Client: What is the target, and where does the binder sit?

Consultant: It is a phage tail assembly protein from Pseudomonadaceae. The site is a helical surface that mixes hydrophobic side chains with acidic and basic ones.

Client: The binder is a nanobody, and I number each chain sequentially, without an antibody scheme.

Target sequence: MAEPLSFTLKFPFKNAAGDTISKLPIKRLKRKDISAAQTHTKDEAAMEDILVAKLLGITIEDLVEFDIADSKLATEVLREMANGGDLAAVLGRGAVAGAEAAAV

Starting nanobody: QVQLVESGGGLVQAGGSLRLSCGASGTILDEYLVGWYRQASGKQRELVASILISGILNYADSVKGRFTISRDNAKNTVYLQMNSLKPEDTAVYYCKALNRFSASSEEYWGQGTQVTVSS

In silico complex, binder last:
């Protein structure tokens, strides 16, 4: 059984509720999620943030506290998900310590 | 320095088609939120279509089914294909690129291209 995909922040932080945000399970989005975001707002940046927050299972309030590097990588994950691409490959580009790199 | 240049506007009869191009220099557009906006005389500028960094597309209700936004990363260009044009589509069309990952959320606009649809 392959491990579930997760997004690991390069720059973890503690949110307002006191939770450490460092490794988040990735949820695939469905057409209904995109439609809901498009109905909610016509602000392009807000719409994209809603979808990124959904795929990471976090609030917008948590997402806005991400380091810019983590925000950019999370948006790239959304792009690959939307294109039906290989999410493991995108996540591997952002991480050094992947299982395939360990070889032990 | 980011520069955006729109092209492809002109005069066309109702029912006709035009393809607008937004070419960029000084940056790679696929890292930007890119949108087409239009401003008819005496009206506020309004969003027509946009393509998100993620590639998700958005359209104004008035153009859904008639207009298509697309991006060609090899040419660093964003297009707006406009079919079944109506006199109500007459406006100056502007390309906007938003860099949301810069500290200042930099916003760039092209010069605009006139689209005139005659009945």
């Amino acid at each position: 059984m392959a491990e579930p995909l997760s997004f690991t922040l390069k720059f973890p932080f503690k949110n307002a509720a006191g939770d450490t945000i460092s490794k988040l399970p990735i949820k695939r989005l469905k057409r209904k999620d995109i439609s809901a975001a498009q109905t909610h707002t016509k602000d392009e940046a807000a719409m994209e943030d809603i979808l990124v927050a959904k795929l990471l299972g976090i609030t917008i309030e948590d997402l806005v506290e991400f380091d810019i590097a983590d925000s950019k990588l999370a948006t790239e994950v959304l792009r690959e998900m939307a294109n039906g691409g290989d999410l493991a490959a995108v996540l591997g580009r952002g991480a050094v310590a992947g299982a395939e790199a360990a070889a032990v | 320095q980011v520069q955006l240049v729109e092209s492809g506007g002109g005069l066309v009869q109702a029912g006709g088609s035009l393809r607008l191009s937004c070419g960029a220099s000084g940056t790679i557009l696929d890292e930007y939120l890119v949108g087409w906006y239009r401003q008819a005389s005496g009206k506020q500028r309004e969003l027509v279509a946009s393509i998100l960094i993620s590639g998700i597309l958005n359209y104004a209700d008035s153009v859904k089914g008639r207009f298509t936004i697309s991006r060609d990363n090899a040419k660093n260009t964003v297009y707006l294909q406009m079919n079944s044009l109506k006199p109500e589509d007459t406006a100056v069309y502007y390309c906007k690129a938003l860099n949301r990952f810069s500290a200042s959320s930099e916003e760039y606009w092209g010069q605009g291209t006139q689209v005139t649809v005659s009945s």

Consultant: Every structure and binding change here is computed from a model of the interface, and none is measured. Each design edits the reference, meaning the best nanobody so far.

Client: What happens with L52R in CDR2 plus F101E in CDR3?

Consultant: Computed binding goes down sharply, and no reliable pose emerges. Binder Leu52 originally lies against target Glu44, Met47 and Glu48, and Phe101 against target Ser71, Lys72 and Thr75. Charges may suit these packing roles poorly, though either edit could be responsible.

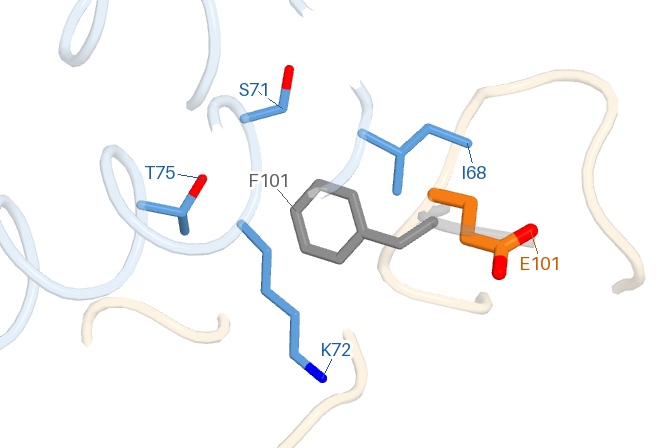
F101E overlaid on the earlier pose near target Ile68, Ser71, Lys72 and Thr75, with the old side chain gray, the new orange and target residues blue. Each close-up shows one of several predicted models, with close polar atoms joined by dashes; the discussion ignores those that don't recur across predictions.

Client: And L33S, in CDR1?

Consultant: It ranks about level, so the reference stays. Leucine rests on target Glu44 and Ala45, while serine only grazes Glu44. Binder Asp30 loses its salt bridge to target Arg79, but binder Arg100 gains contacts with target Glu48 and Thr75, perhaps compensating.

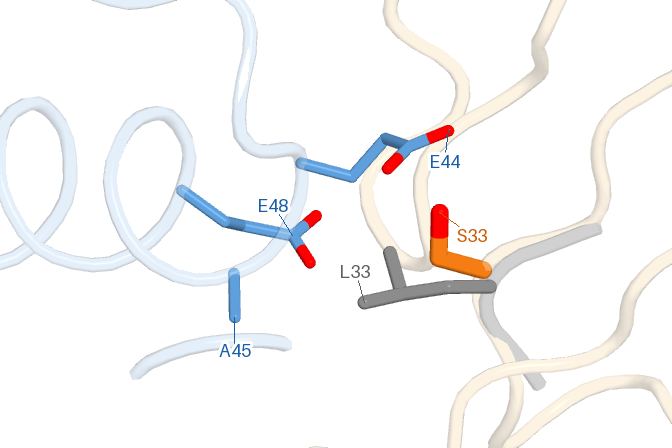
L33S beside target Glu44, Ala45 and Glu48.

Client: What about L33M with S50E?

Consultant: Predicted binding is much weaker, with no trustworthy pose. Both original residues touch target Glu44. A glutamate at CDR2 position 50 could repel it, but the methionine's share is unknown.

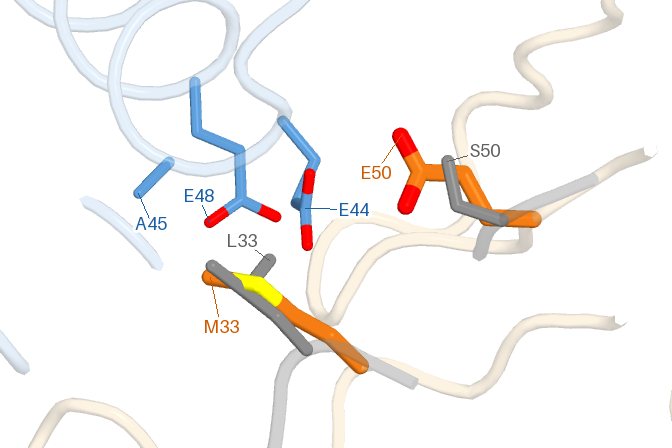
L33M and S50E near target Glu44, Ala45 and Glu48.

Client: How does L33K with F101I fare?

Consultant: It ranks far lower, and the model cannot place it confidently. Lysine might seem suited to target Glu44, yet it replaces a hydrophobic contact, while isoleucine removes the ring lying on the target's Lys72 helix. Either could be costly.

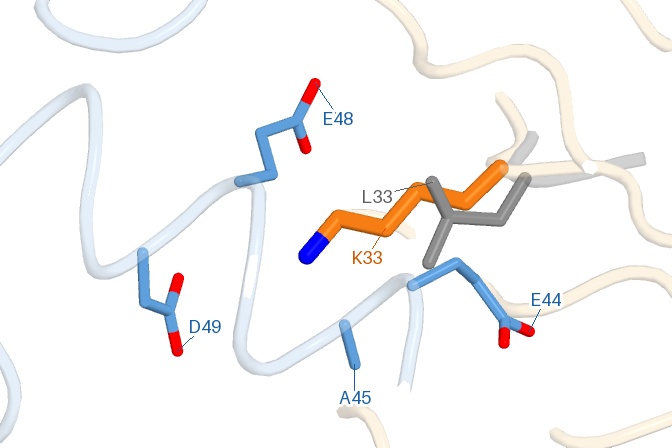
L33K near target Glu44, Ala45, Glu48 and Asp49.

Client: And R100K, in CDR3?

Consultant: Computed binding goes up, and this becomes the reference. Like arginine, lysine packs against target Ala45 and forms salt bridges with Glu48 and Asp49. A positive charge suits that acidic patch, but the unchanged contacts don't explain lysine's advantage.

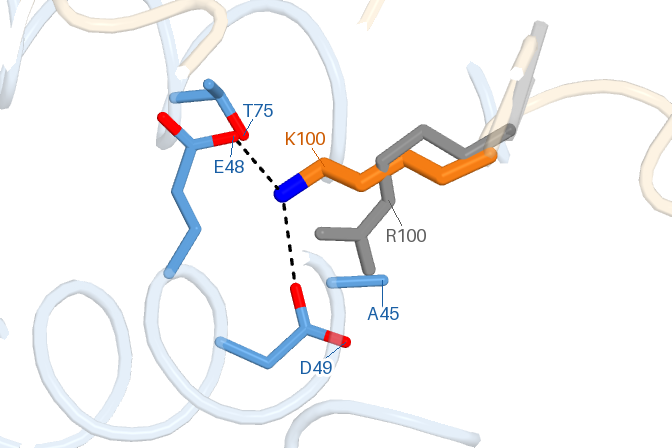
R100K among target Ala45, Glu48, Asp49 and Thr75.

Client: What do L52F and I56V do in CDR2?

Consultant: The design is predicted to bind far more weakly. Phenylalanine adds target Met47 to the reference leucine's contacts, while valine keeps target Ile34 but loses Leu78. The binder's framework also gains contacts with target Glu44. Crowding at 52 or a gap at 56 might outweigh those additions.

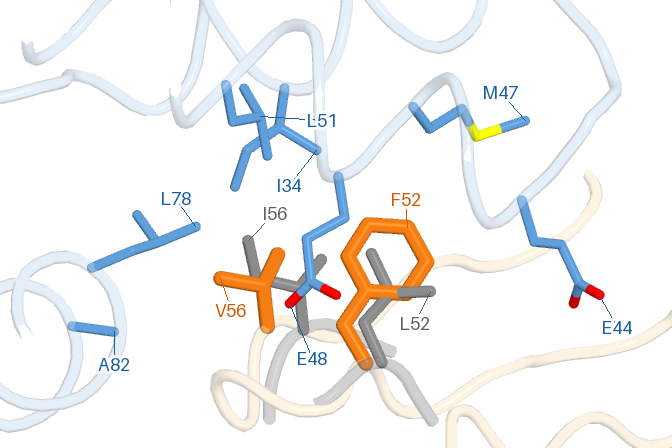
L52F and I56V with target Ile34, Glu44, Met47, Glu48 and Leu78.

Client: What about L33V?

Consultant: Predicted binding is essentially unchanged, and the edit is not kept. Valine holds target Glu44 but loses Ala45, and binder Leu47 now touches Glu44. As with serine, a smaller residue seems tolerable in this setting.

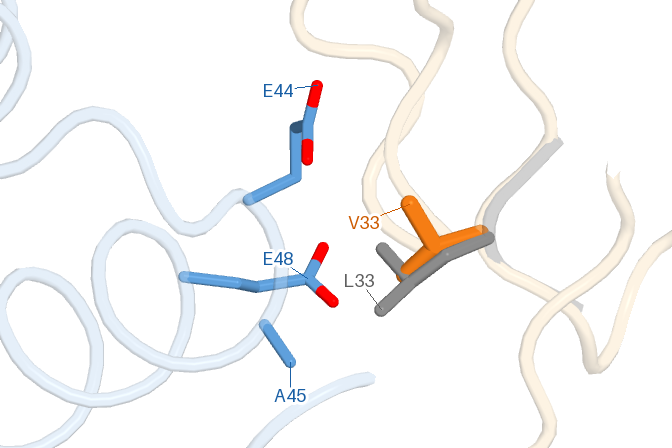
L33V beside target Glu44, Ala45 and Glu48.

Client: And S54K together with F101W?

Consultant: Computed binding goes down steeply, leaving no dependable pose. In the reference, CDR2's Ser54 hydrogen-bonds to target Glu48 and nestles against Leu78 and Arg79, while binder Phe101 spans target Ile68, Ser71, Lys72 and Thr75. Both replacements are larger, so either may overfill its space.

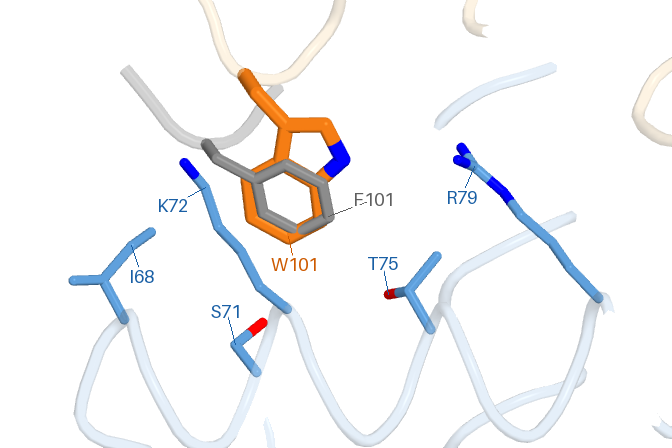
F101W near target Ile68, Ser71, Lys72, Thr75 and Arg79.

Client: How about L57T in CDR2 with K100R?

Consultant: That design ranks lower. Threonine preserves the backbone hydrogen bond to target Gln38. Arginine keeps its salt bridge to target Asp49 and adds a hydrogen bond to Ala45's backbone, but loses Glu48, and binder Phe101 leaves target Thr75. This fits the earlier preference for lysine, although threonine may contribute.

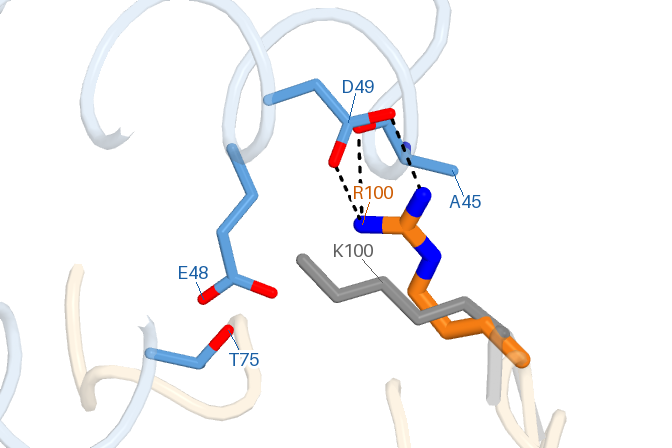
K100R among target Ala45, Glu48, Asp49 and Thr75.

Client: What comes of L52H with I53Q?

Consultant: Predicted binding is far weaker, and the pose is uncertain. Binder Leu52 normally packs against target Glu44 and Glu48. Binder Ile53 rests on target Thr75, its backbone hydrogen-bonding to Glu48 and Arg79. Making both more polar may unsettle this central stretch of CDR2.

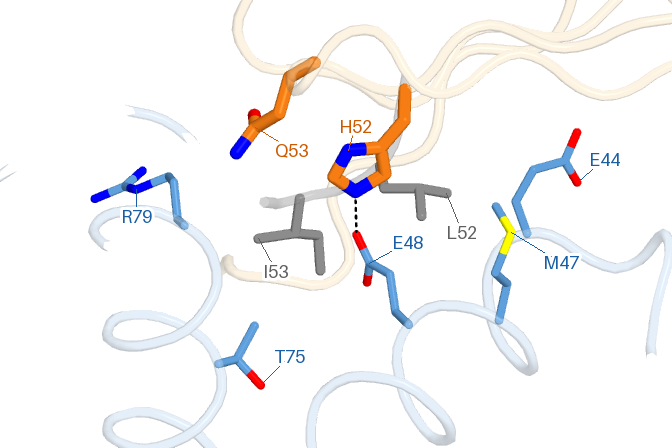
L52H and I53Q near target Glu44, Met47, Glu48, Thr75 and Arg79.

Client: And L98H, in CDR3?

Consultant: It is predicted to bind more tightly and takes over as the reference, keeping Lys100. Leucine has no stable target contact, and histidine just brushes target Ala45. So light a touch hardly explains the gain; an effect on loop shape is possible.

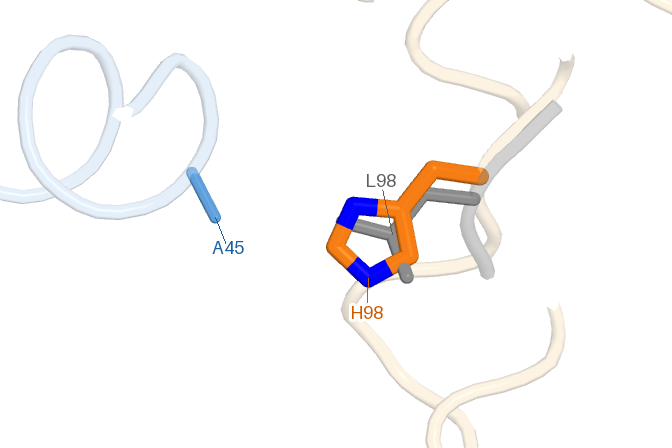
L98H beside target Ala45.

Client: What if L33S is paired with L57T?

Consultant: The pair ranks much lower. Serine again gives up target Ala45 and scarcely reaches Glu44, while threonine retains the backbone bond to target Gln38. Binder Lys96 gains a salt bridge to target Glu44. L33S alone is neutral on the starting design, so the combination or the changed reference may matter.

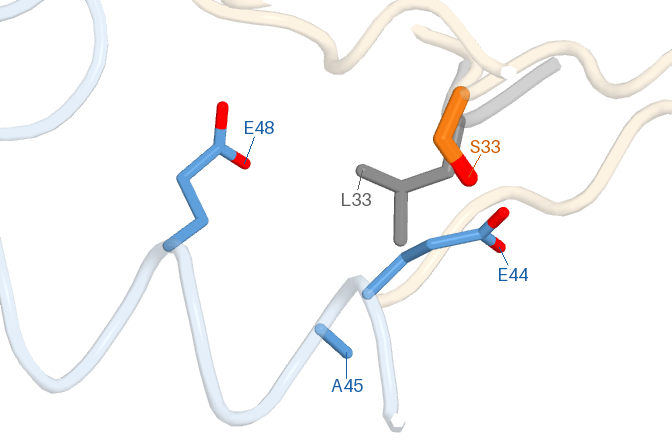
L33S with target Glu44, Ala45 and Glu48.

Client: What about S54M?

Consultant: Computed binding goes down heavily, with no convincing pose. Methionine removes the hydroxyl that can bond to target Glu48 and brings a long side chain toward Leu78 and Arg79. This single edit suggests that the spot needs something small and polar.

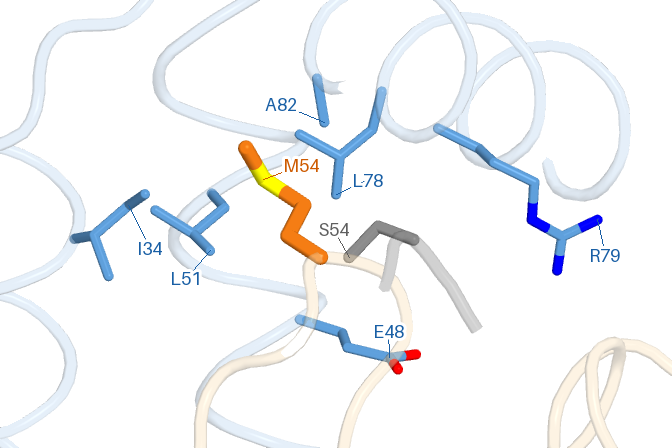
S54M among target Ile34, Glu48, Leu51, Leu78, Arg79 and Ala82.

Client: And L33S with N99D in CDR3?

Consultant: This design is predicted to bind much more weakly. Serine sheds most of leucine's packing, and neither residue at 99 holds a target contact. Target Glu44 loses its hydrogen bond to binder Ser50 and engages binder Tyr37 and Lys96. Extra negative charge near the acidic patch may hurt, but the edits cannot be separated.

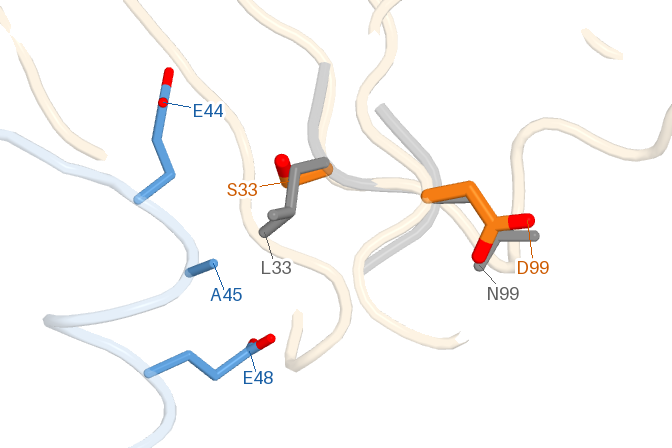
L33S and N99D with target Glu44, Ala45 and Glu48.

Client: What does G55D with L57T give?

Consultant: Predicted binding is stronger, and both CDR2 edits join the reference. Glycine makes no lasting contact, whereas aspartate packs against target Arg79 and hydrogen-bonds to Asn83. Threonine keeps the backbone bond to target Gln38. Binder Asp30 loses its salt bridge to that arginine, and Phe101 loses target Thr75. An acid beside arginine is a plausible benefit, though neither edit appears alone.

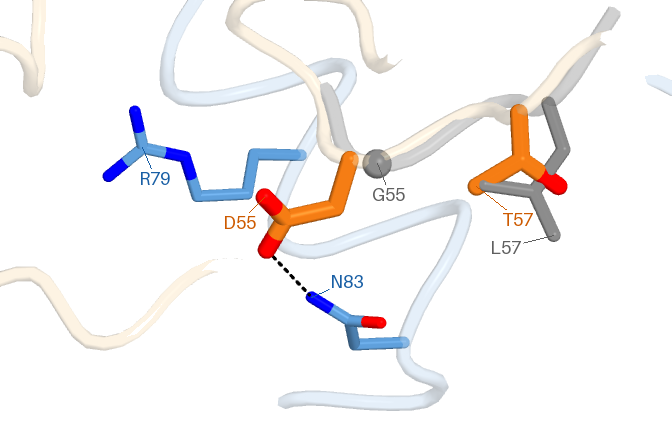
G55D and L57T with target Arg79 and Asn83.

Client: How about Y32L, in CDR1?

Consultant: It ranks much the same and is not adopted. Neither side chain steadily touches the target. Binder Asp30 regains its salt bridge to target Arg79 while binder Glu31 loses target Lys72, possibly an even trade.

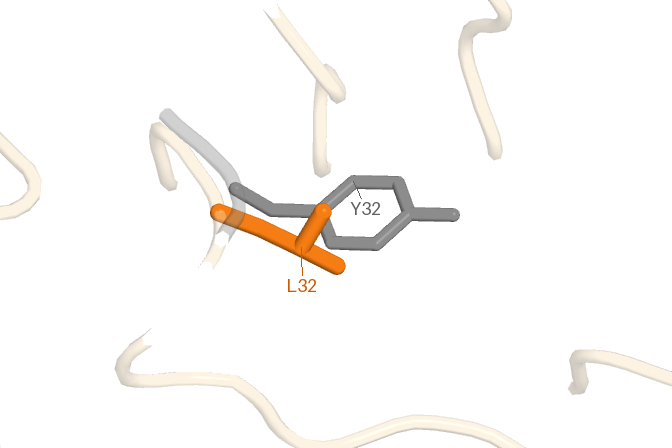
Y32L, with no target residue close enough to draw.

Client: And S50D?

Consultant: Computed binding goes down, so serine stays. It packs against and hydrogen-bonds to target Glu44, whereas aspartate puts a like charge there. Repulsion probably outweighs a new salt bridge from binder Lys96 to that glutamate.

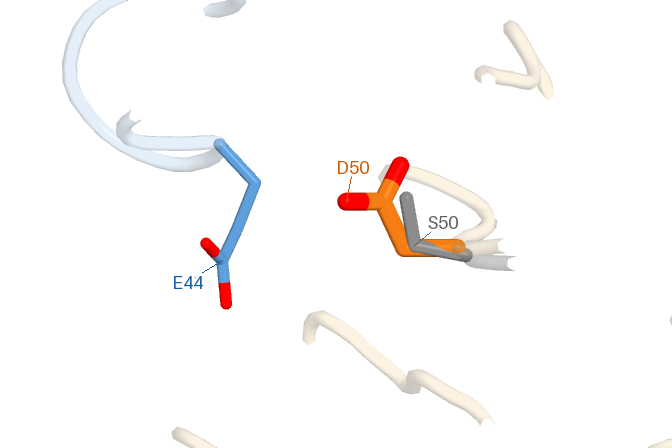
S50D beside target Glu44.

Client: What happens with D30S, in CDR1?

Consultant: Predicted binding holds roughly steady, and the reference stands. The backbone hydrogen bond to target Arg79 disappears, as does binder Glu31's packing against target Lys72. Those contacts seem to contribute little here.

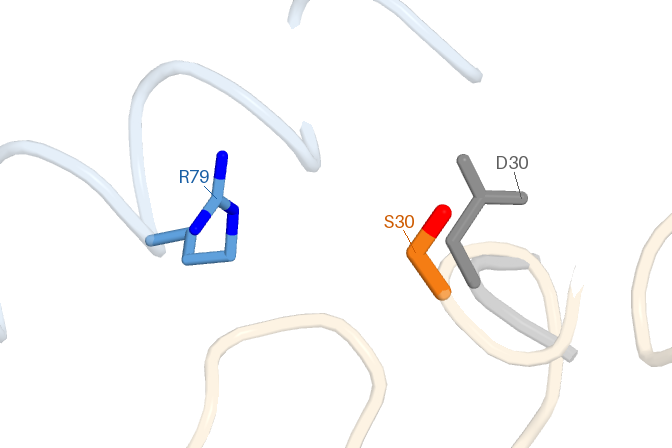
D30S near target Arg79.

Client: And S104G, in CDR3?

Consultant: The ranking scarcely moves, so the edit is left out. Neither serine nor glycine keeps contact with the target, which fits the neutral result.

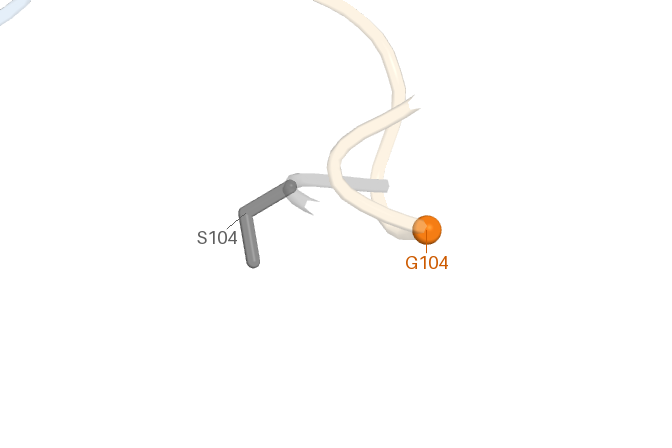
S104G, with the old binder overlaid on the new pose and no target residue close enough to draw.

Client: Which design is best overall?

Consultant: The one carrying G55D, L57T, L98H and R100K. Its predicted binding is far stronger than the starting nanobody's, and its modelled interface is confident.

Final nanobody: QVQLVESGGGLVQAGGSLRLSCGASGTILDEYLVGWYRQASGKQRELVASILISDITNYADSVKGRFTISRDNAKNTVYLQMNSLKPEDTAVYYCKAHNKFSASSEEYWGQGTQVTVSS

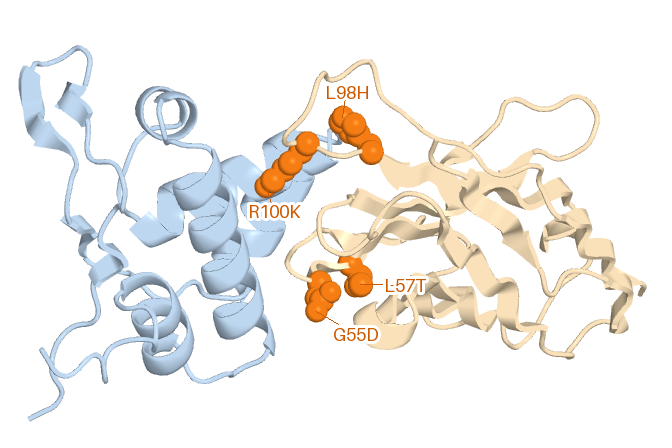
The final complex, with the target pale blue, the binder pale orange and side chains differing from the start as orange spheres.

Client: So what does this target want from a binder?

Consultant: The predictions favor a closely fitted CDR2, with small, polar Ser54 against target Glu48 and uncharged Ser50 against Glu44. They support keeping hydrophobic Leu52, Ile53 and Ile56, plus aromatic Phe101 in CDR3, although those positions change only in paired edits. Binder Asp55 reaches target Arg79 and Asn83 and is favored together with Thr57, which joins Asn58 in bonding to target Gln38. In CDR3, lysine is preferred at 100, facing target Glu48 and Asp49, and histidine at 98, for less clear reasons.

Binder positions 30, 32 and 104 tolerate the substitutions tried. Leu33 can shrink on its own, but every paired edit involving it ranks far lower. The predictions argue against an acid at 50, a long side chain at 54, and trading the hydrophobic packing residues for charged or polar ones.